The target is a SWIM-type domain-containing protein from a Planctomycetaceae bacterium.

Target sequence: MNRSVLELHLMGAFNRTRAKQAEVEAKVAAGQCLIDGCTCKPRSRGLCDHHRMLFYYELRHLDTPEERAKFEADQVRDGKILLPGESVKTKRRARSPFTKVG

Starting minibinder: SLKELFERLMAFETENMEEFMRVFLEIMREAKRRIRSPRKRRILDRLMRKLRRLLRRVEENGDLSDRVMEELADIMVDFRRVVMQ

Structure prediction before any mutation:
Amino acid sequence: MNRSVLELHLMGAFNRTRAKQAEVEAKVAAGQCLIDGCTCKPRSRGLCDHHRMLFYYELRHLDTPEERAKFEADQVRDGKILLPGESVKTKRRARSPFTKVG
Amino acid sequence: SLKELFERLMAFETENMEEFMRVFLEIMREAKRRIRSPRKRRILDRLMRKLRRLLRRVEENGDLSDRVMEELADIMVDFRRVVMQ
């Protein structure tokens, strides 16, 4: 994987809006697939098996590594898939309202 | 038409990947009944063998890893090429 492709891929999660990140966190905490309207349980990268397969199918259509990296980064940014190994914090341990600075 | 077979595959929604793979096998069998080209029929035979092996792995091990999903996607792309030519 060339460095530009990796960098573009990683920036997808970094570029989620606060609203989109909150949606991702809520779906992960609820054990829901990230795809809108899906009621299946996610297994990997925030997706159920069917939607994960469709994601890889869409990647296989694209001709260049750059197109594939862009497509993946866009899906990550839009909260439709997690990065491989991405850990999404849940509200299992609520942060204290008195410890925020700034 | 053969294009409708691929469209049927893409429209099939299920929670159960074993069910998806079994439906895919049936769609490929139907495509093979309609295709006359010996070369395309041989390609379909190879794709069906790959899918049967993949389905057996899932049935025996519960293996629904990213690698399995990628292999399935590859079979789908190749099936599309056979029926959309």

All structures and binding outcomes here are computational predictions, and none has been measured.

Would you expect L64S+A73L to destabilise the binder–target complex? Yes, it is predicted to be far less stable. In the starting binder, loop residue L64 rests against target R43 and D49 and makes a backbone hydrogen bond to R52, while A73, on helix 4, sits against target Y56 and Y57. After the swaps, the binder has no reliable placement. Leucine may crowd the tyrosines, or serine may give up useful nonpolar contact. The start remains the working design.

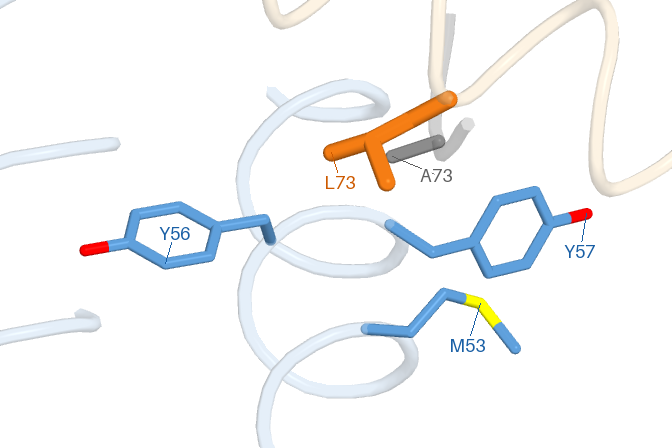
A73L beside target M53, Y56 and Y57, with the old side chain gray, the new one orange and target residues blue. Only one of the repeated predictions is pictured each time, with dashes for its possible hydrogen bonds; the description keeps to bonds found in a majority of the models.

Does L64V+M69T make the binder less effective? Yes, predicted binding is weaker. V64 keeps the backbone bond to target R52 but loses R43. On helix 4, M69 spans target D49, M53 and Y56, whereas the shorter, more polar threonine misses D49. Binder D66 also loses its hold on target Y56. Thinner packing may explain the drop, and neither swap is kept.

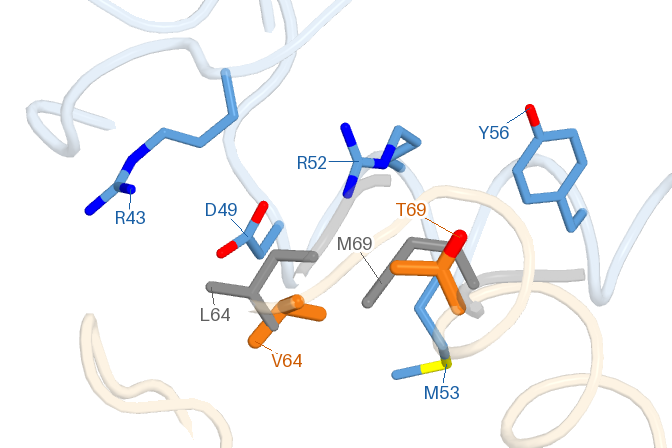
M69T and L64V with target R43, D49, R52, M53 and Y56.

What does T14S+R49D do to affinity? It raises it, in the prediction. Binder loop position 14 only grazes target H50 with either side chain, and position 49, on helix 3, has no lasting contact before or after. Elsewhere, binder M69 gains target R52, while D74 stops packing against target R60. These shifts offer no clear explanation, though a more negative binder might suit this arginine-rich surface. Both swaps enter the working design.

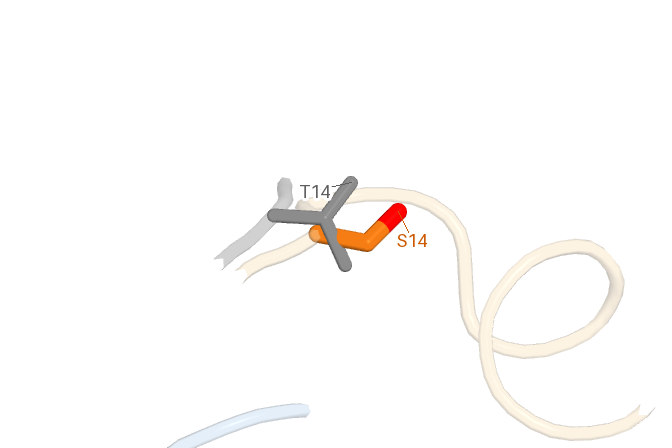
T14S, with no target residue close enough to draw.

Does L64V+R67E cost us anything in binding? No, the model shows a gain. V64 gives up the leucine's packing but keeps the backbone bond to target R52, which needs no particular side chain. Position 67, on helix 4, stays clear of the target. Binder E13 picks up target H50 and A73 picks up R60, while binder E70 loses R60 and L72 loses M53.

The charge reversal may help at a distance, but the swaps cannot be credited separately. Valine's presence here does suggest that M69T was the earlier problem. Both swaps carry forward.

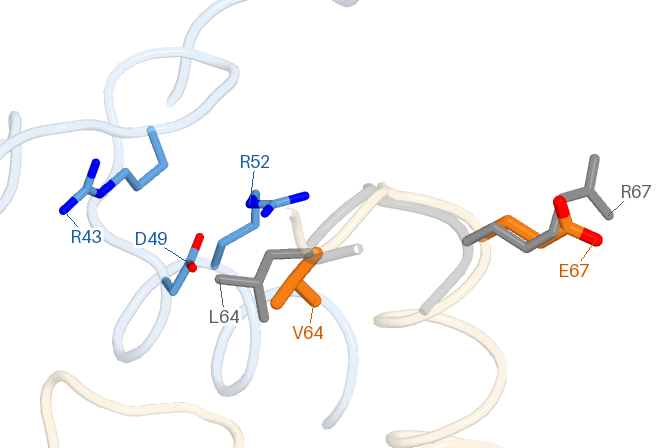
L64V and R67E with target R43, D49 and R52.

Is F6W+M10I favourable or unfavourable for binding? Strongly unfavourable, by the prediction. Both original helix 1 residues lie against target Y57. Tryptophan still does, but isoleucine leaves that ring and only brushes target H50 and L54. Binder V77 also loses target H61, and regained contacts at binder E70 and L72 do not compensate. Methionine's flexible reach may matter, or tryptophan may be too bulky. We keep F6 and M10.

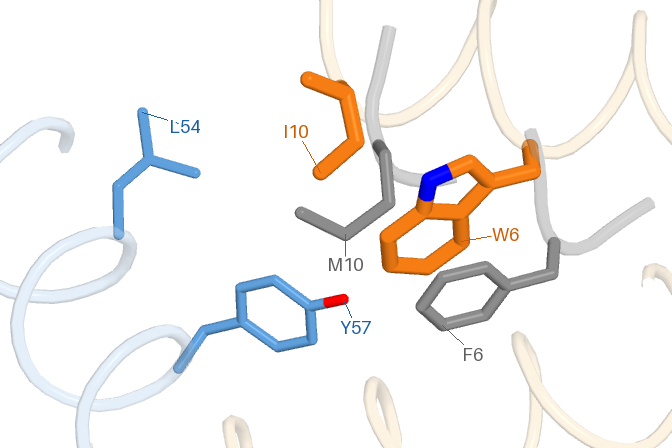
M10I and F6W with target L54 and Y57.

Should we worry that E15A+D66W might wreck binding? Yes, it is predicted to worsen sharply. Binder loop residue E15 touches target C40, and D66, on helix 4, forms a salt bridge with target R52 while leaning on Y56. The variant has no dependable bound structure. Replacing that charged partner with a large neutral ring is a plausible cause, although trimming E15 may contribute. The working design stands.

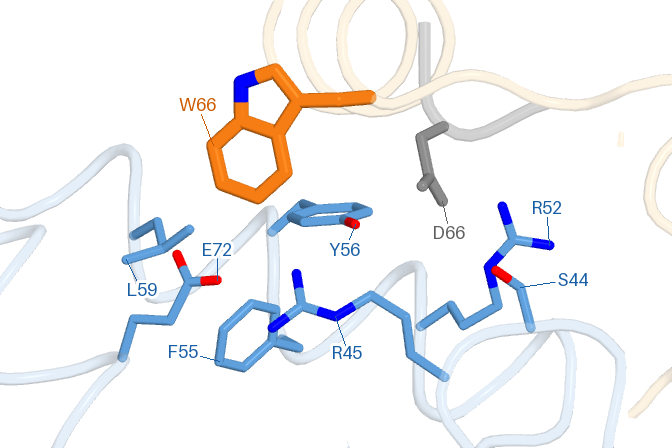
D66W with target S44, R45, R52, F55, Y56, L59 and E72.

Would you expect A73S+R80W to destabilise the complex? Yes, the predicted loss is large. Binder A73 nestles among target Y56, Y57 and R60, and R80, farther along helix 4, meets target H61. The model cannot settle on an arrangement for the variant. Serine could bury a hydroxyl without a partner, and tryptophan could fit poorly beside the histidine. Both swaps are dropped.

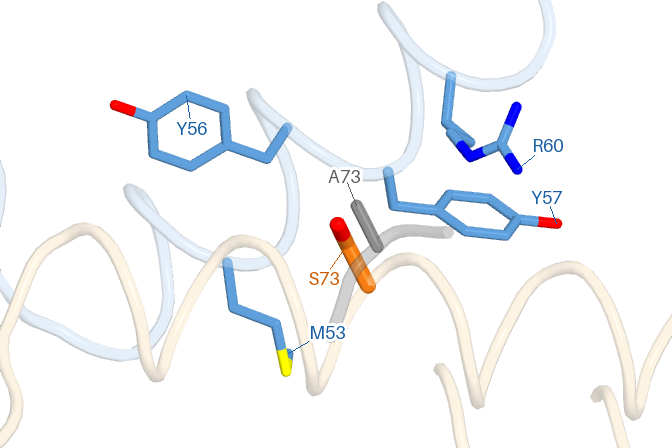
A73S with target M53, Y56, Y57 and R60.

Does M17I+L72F leave the binder less effective? Yes, much less, according to the model. On helix 2, M17 reaches target D49 and M53, but isoleucine retains only D49. On helix 4, phenylalanine presses against target M53, which L72 hardly reached. Binder E13 loses target H50, while E70 regains a salt bridge to target R60. Covering M53 from a different position apparently does not make up for the losses, and the larger ring might itself disturb the fit. Neither swap stays.

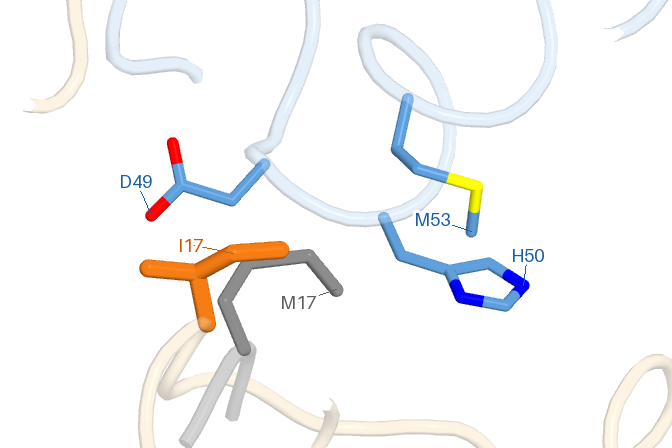
M17I with target D49, H50 and M53.

What does E71Q do to affinity? It lowers the predicted affinity. This helix 4 position has no persistent target contact as either residue, and the only addition is binder L72 settling against target M53. The contacts do not explain the decline. Losing a negative charge might weaken longer-range attraction to the target's arginines. E71 stays.

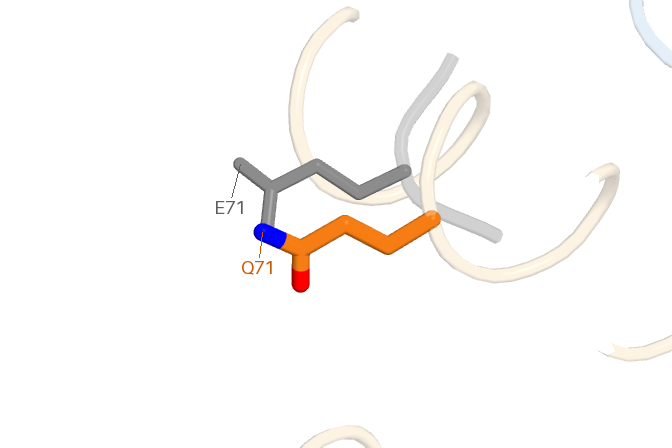
E71Q, with no target residue close enough to draw.

Does D66Y+M76I cost us binding? Yes, a great deal in the prediction. Tyrosine removes the charge that pairs binder D66 with target R52. Isoleucine replaces a flexible helix 4 methionine, lying across target M53 and Y57, with a shorter, branched side chain. No convincing bound arrangement emerges, and either change could be responsible. The working design is unchanged.

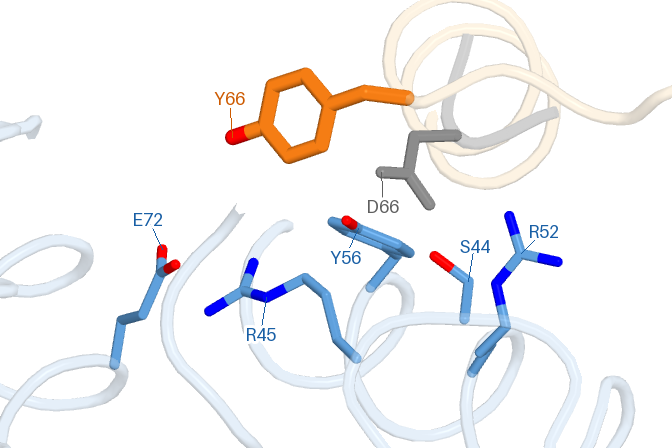
D66Y with target S44, R45, R52, Y56 and E72.

Is E70I favourable or unfavourable? Favourable, in the model. In the working design, this helix 4 glutamate lies against target Y56 without a salt bridge. Isoleucine keeps Y56 and adds target R60. A nonpolar side chain probably suits the tyrosine ring and the hydrocarbon stretch of the arginine, so negative charge is not the best choice everywhere. I70 joins the working design.

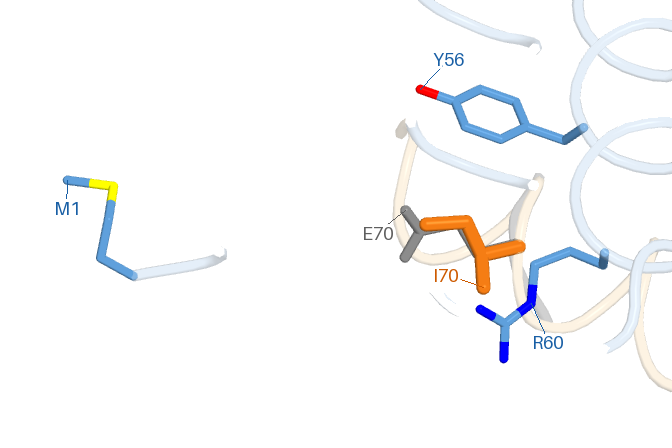
E70I with target M1, Y56 and R60.

Should we worry about F20L+D74S? Yes, predicted binding falls steeply. On helix 2, leucine still meets target M53 as F20 did, though with a smaller surface. On helix 4, serine gives up D74's salt bridge and scarcely reaches target R60. Binder I70 loses R60 too, while L72 gains target M53. The loosened grip on R60 is a likely cause, but the missing aromatic ring may also matter. We keep F20 and D74.

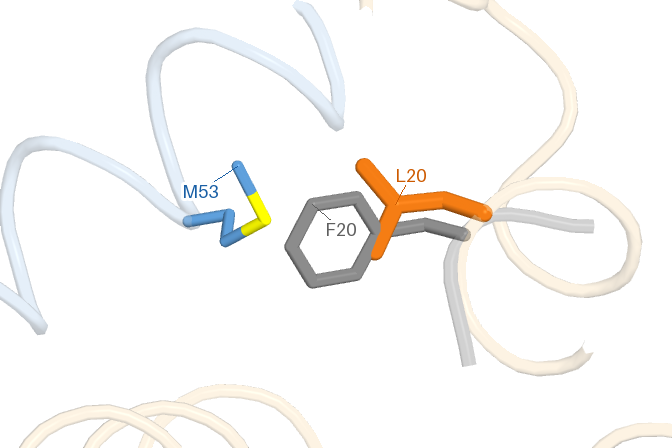
F20L with target M53.

Would you expect F6M+D66V to destabilise the complex? Yes, severely, as modelled. Binder F6 offers an aromatic ring to target Y57, and D66 now both pairs with target R52 and hydrogen-bonds to Y56. The variant cannot be placed with confidence. Valine is near aspartate in size but can make neither polar interaction, which suggests that bulk is not the only issue at 66. The change at F6 clouds that reading, and both swaps are discarded.

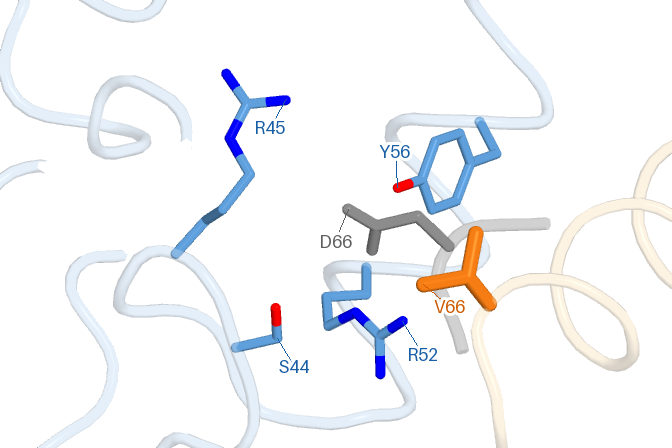
D66V with target S44, R45, R52 and Y56.

Does M10S+D66R make the binder less effective? Yes, it is predicted to be far less effective. Serine removes most of the side chain that binder M10 lays against target Y57, and arginine puts a positive charge where D66 paired with target R52. The resulting placement is uncertain. Repulsion is plausible, but the missing acid is what all the swaps at 66 share, each alongside another change. The working design holds.

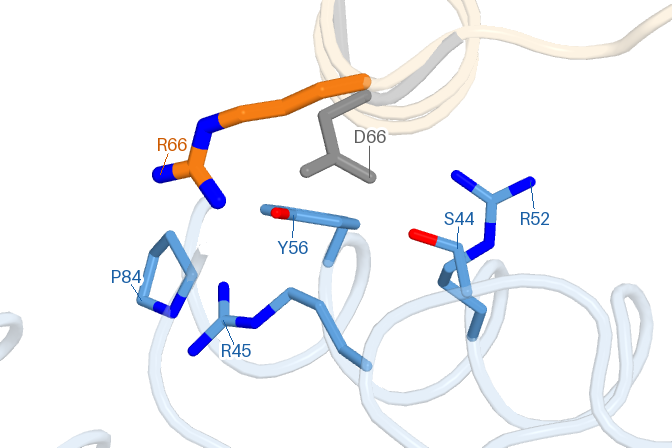
D66R, laid onto the earlier design's pose, with target S44, R45, R52, Y56 and P84.

What does S14T do to affinity? It leaves the prediction about the same. Restoring the original threonine adds a methyl group to the binder loop, which still only skims target H50. This hints that R49D supplied the earlier gain from T14S+R49D, although the surrounding design has since changed. S14 stays.

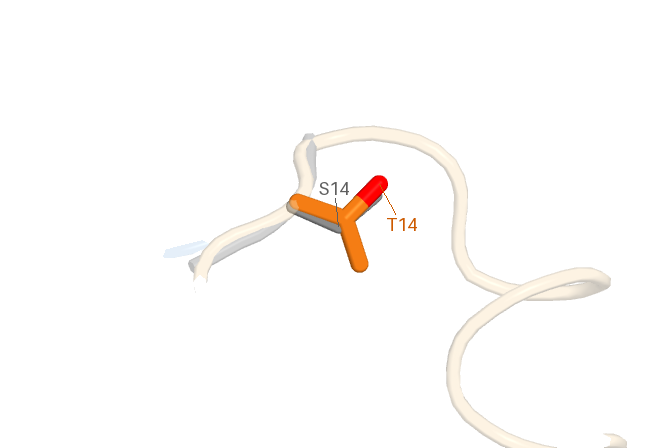
S14T, with no target residue close enough to draw.

Does A73V cost us anything? Yes, predicted binding drops sharply. Valine touches the same target residues as alanine, Y56, Y57 and R60, but binder I70 loses target R60 and V77 loses H61, while L72 gains M53. The extra methyl groups probably wedge helix 4 out of its close fit. This lone swap also suggests that position 73 contributed to the losses with leucine and serine, through bulk and polarity respectively. Alanine stays.

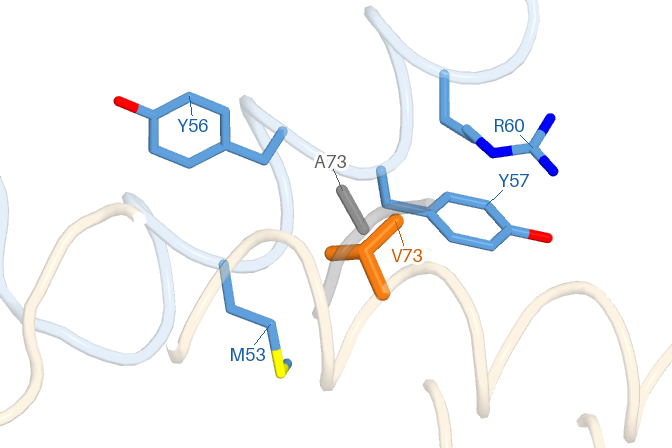
A73V with target M53, Y56, Y57 and R60.

The best design overall carries T14S+R49D+L64V+R67E+E70I. It has a confidently modelled interface and is predicted to bind far better than the start.

Final minibinder: SLKELFERLMAFESENMEEFMRVFLEIMREAKRRIRSPRKRRILDRLMDKLRRLLRRVEENGDVSDEVMIELADIMVDFRRVVMQ

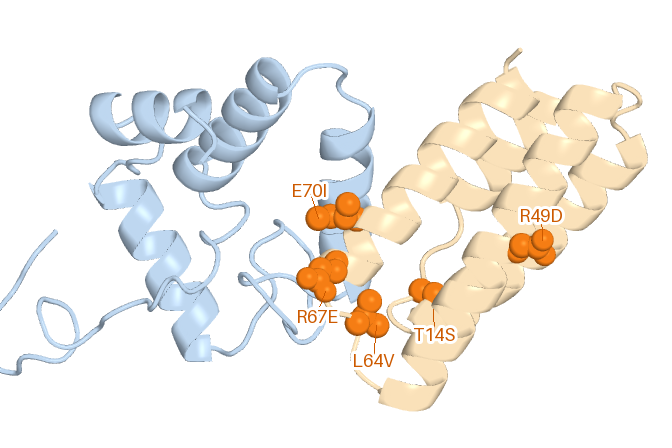
The whole final complex, with the target pale blue, the binder pale orange and side chains that differ from the start as orange spheres.

The predictions favour a binder that fits closely over target M53, Y56 and Y57, with acids meeting the flanking arginines. On helix 4, the clearest preferences are a small, nonpolar alanine at 73 and isoleucine over glutamate at 70. Evidence from paired swaps supports keeping D66 for target R52 and D74 for target R60, along with flexible methionines at binder positions 10, 17, 69 and 76 and phenylalanines at 6 and 20.

Binder position 64 can keep its backbone bond as leucine or valine, and 14 accepts serine or threonine. Away from the contact surface, acids at 49, 67 and 71 appear helpful, though only 71 is tested alone. The changes to avoid are enlarging A73, removing the salt-bridging aspartates, and shortening the side chains that cover target M53 and Y57.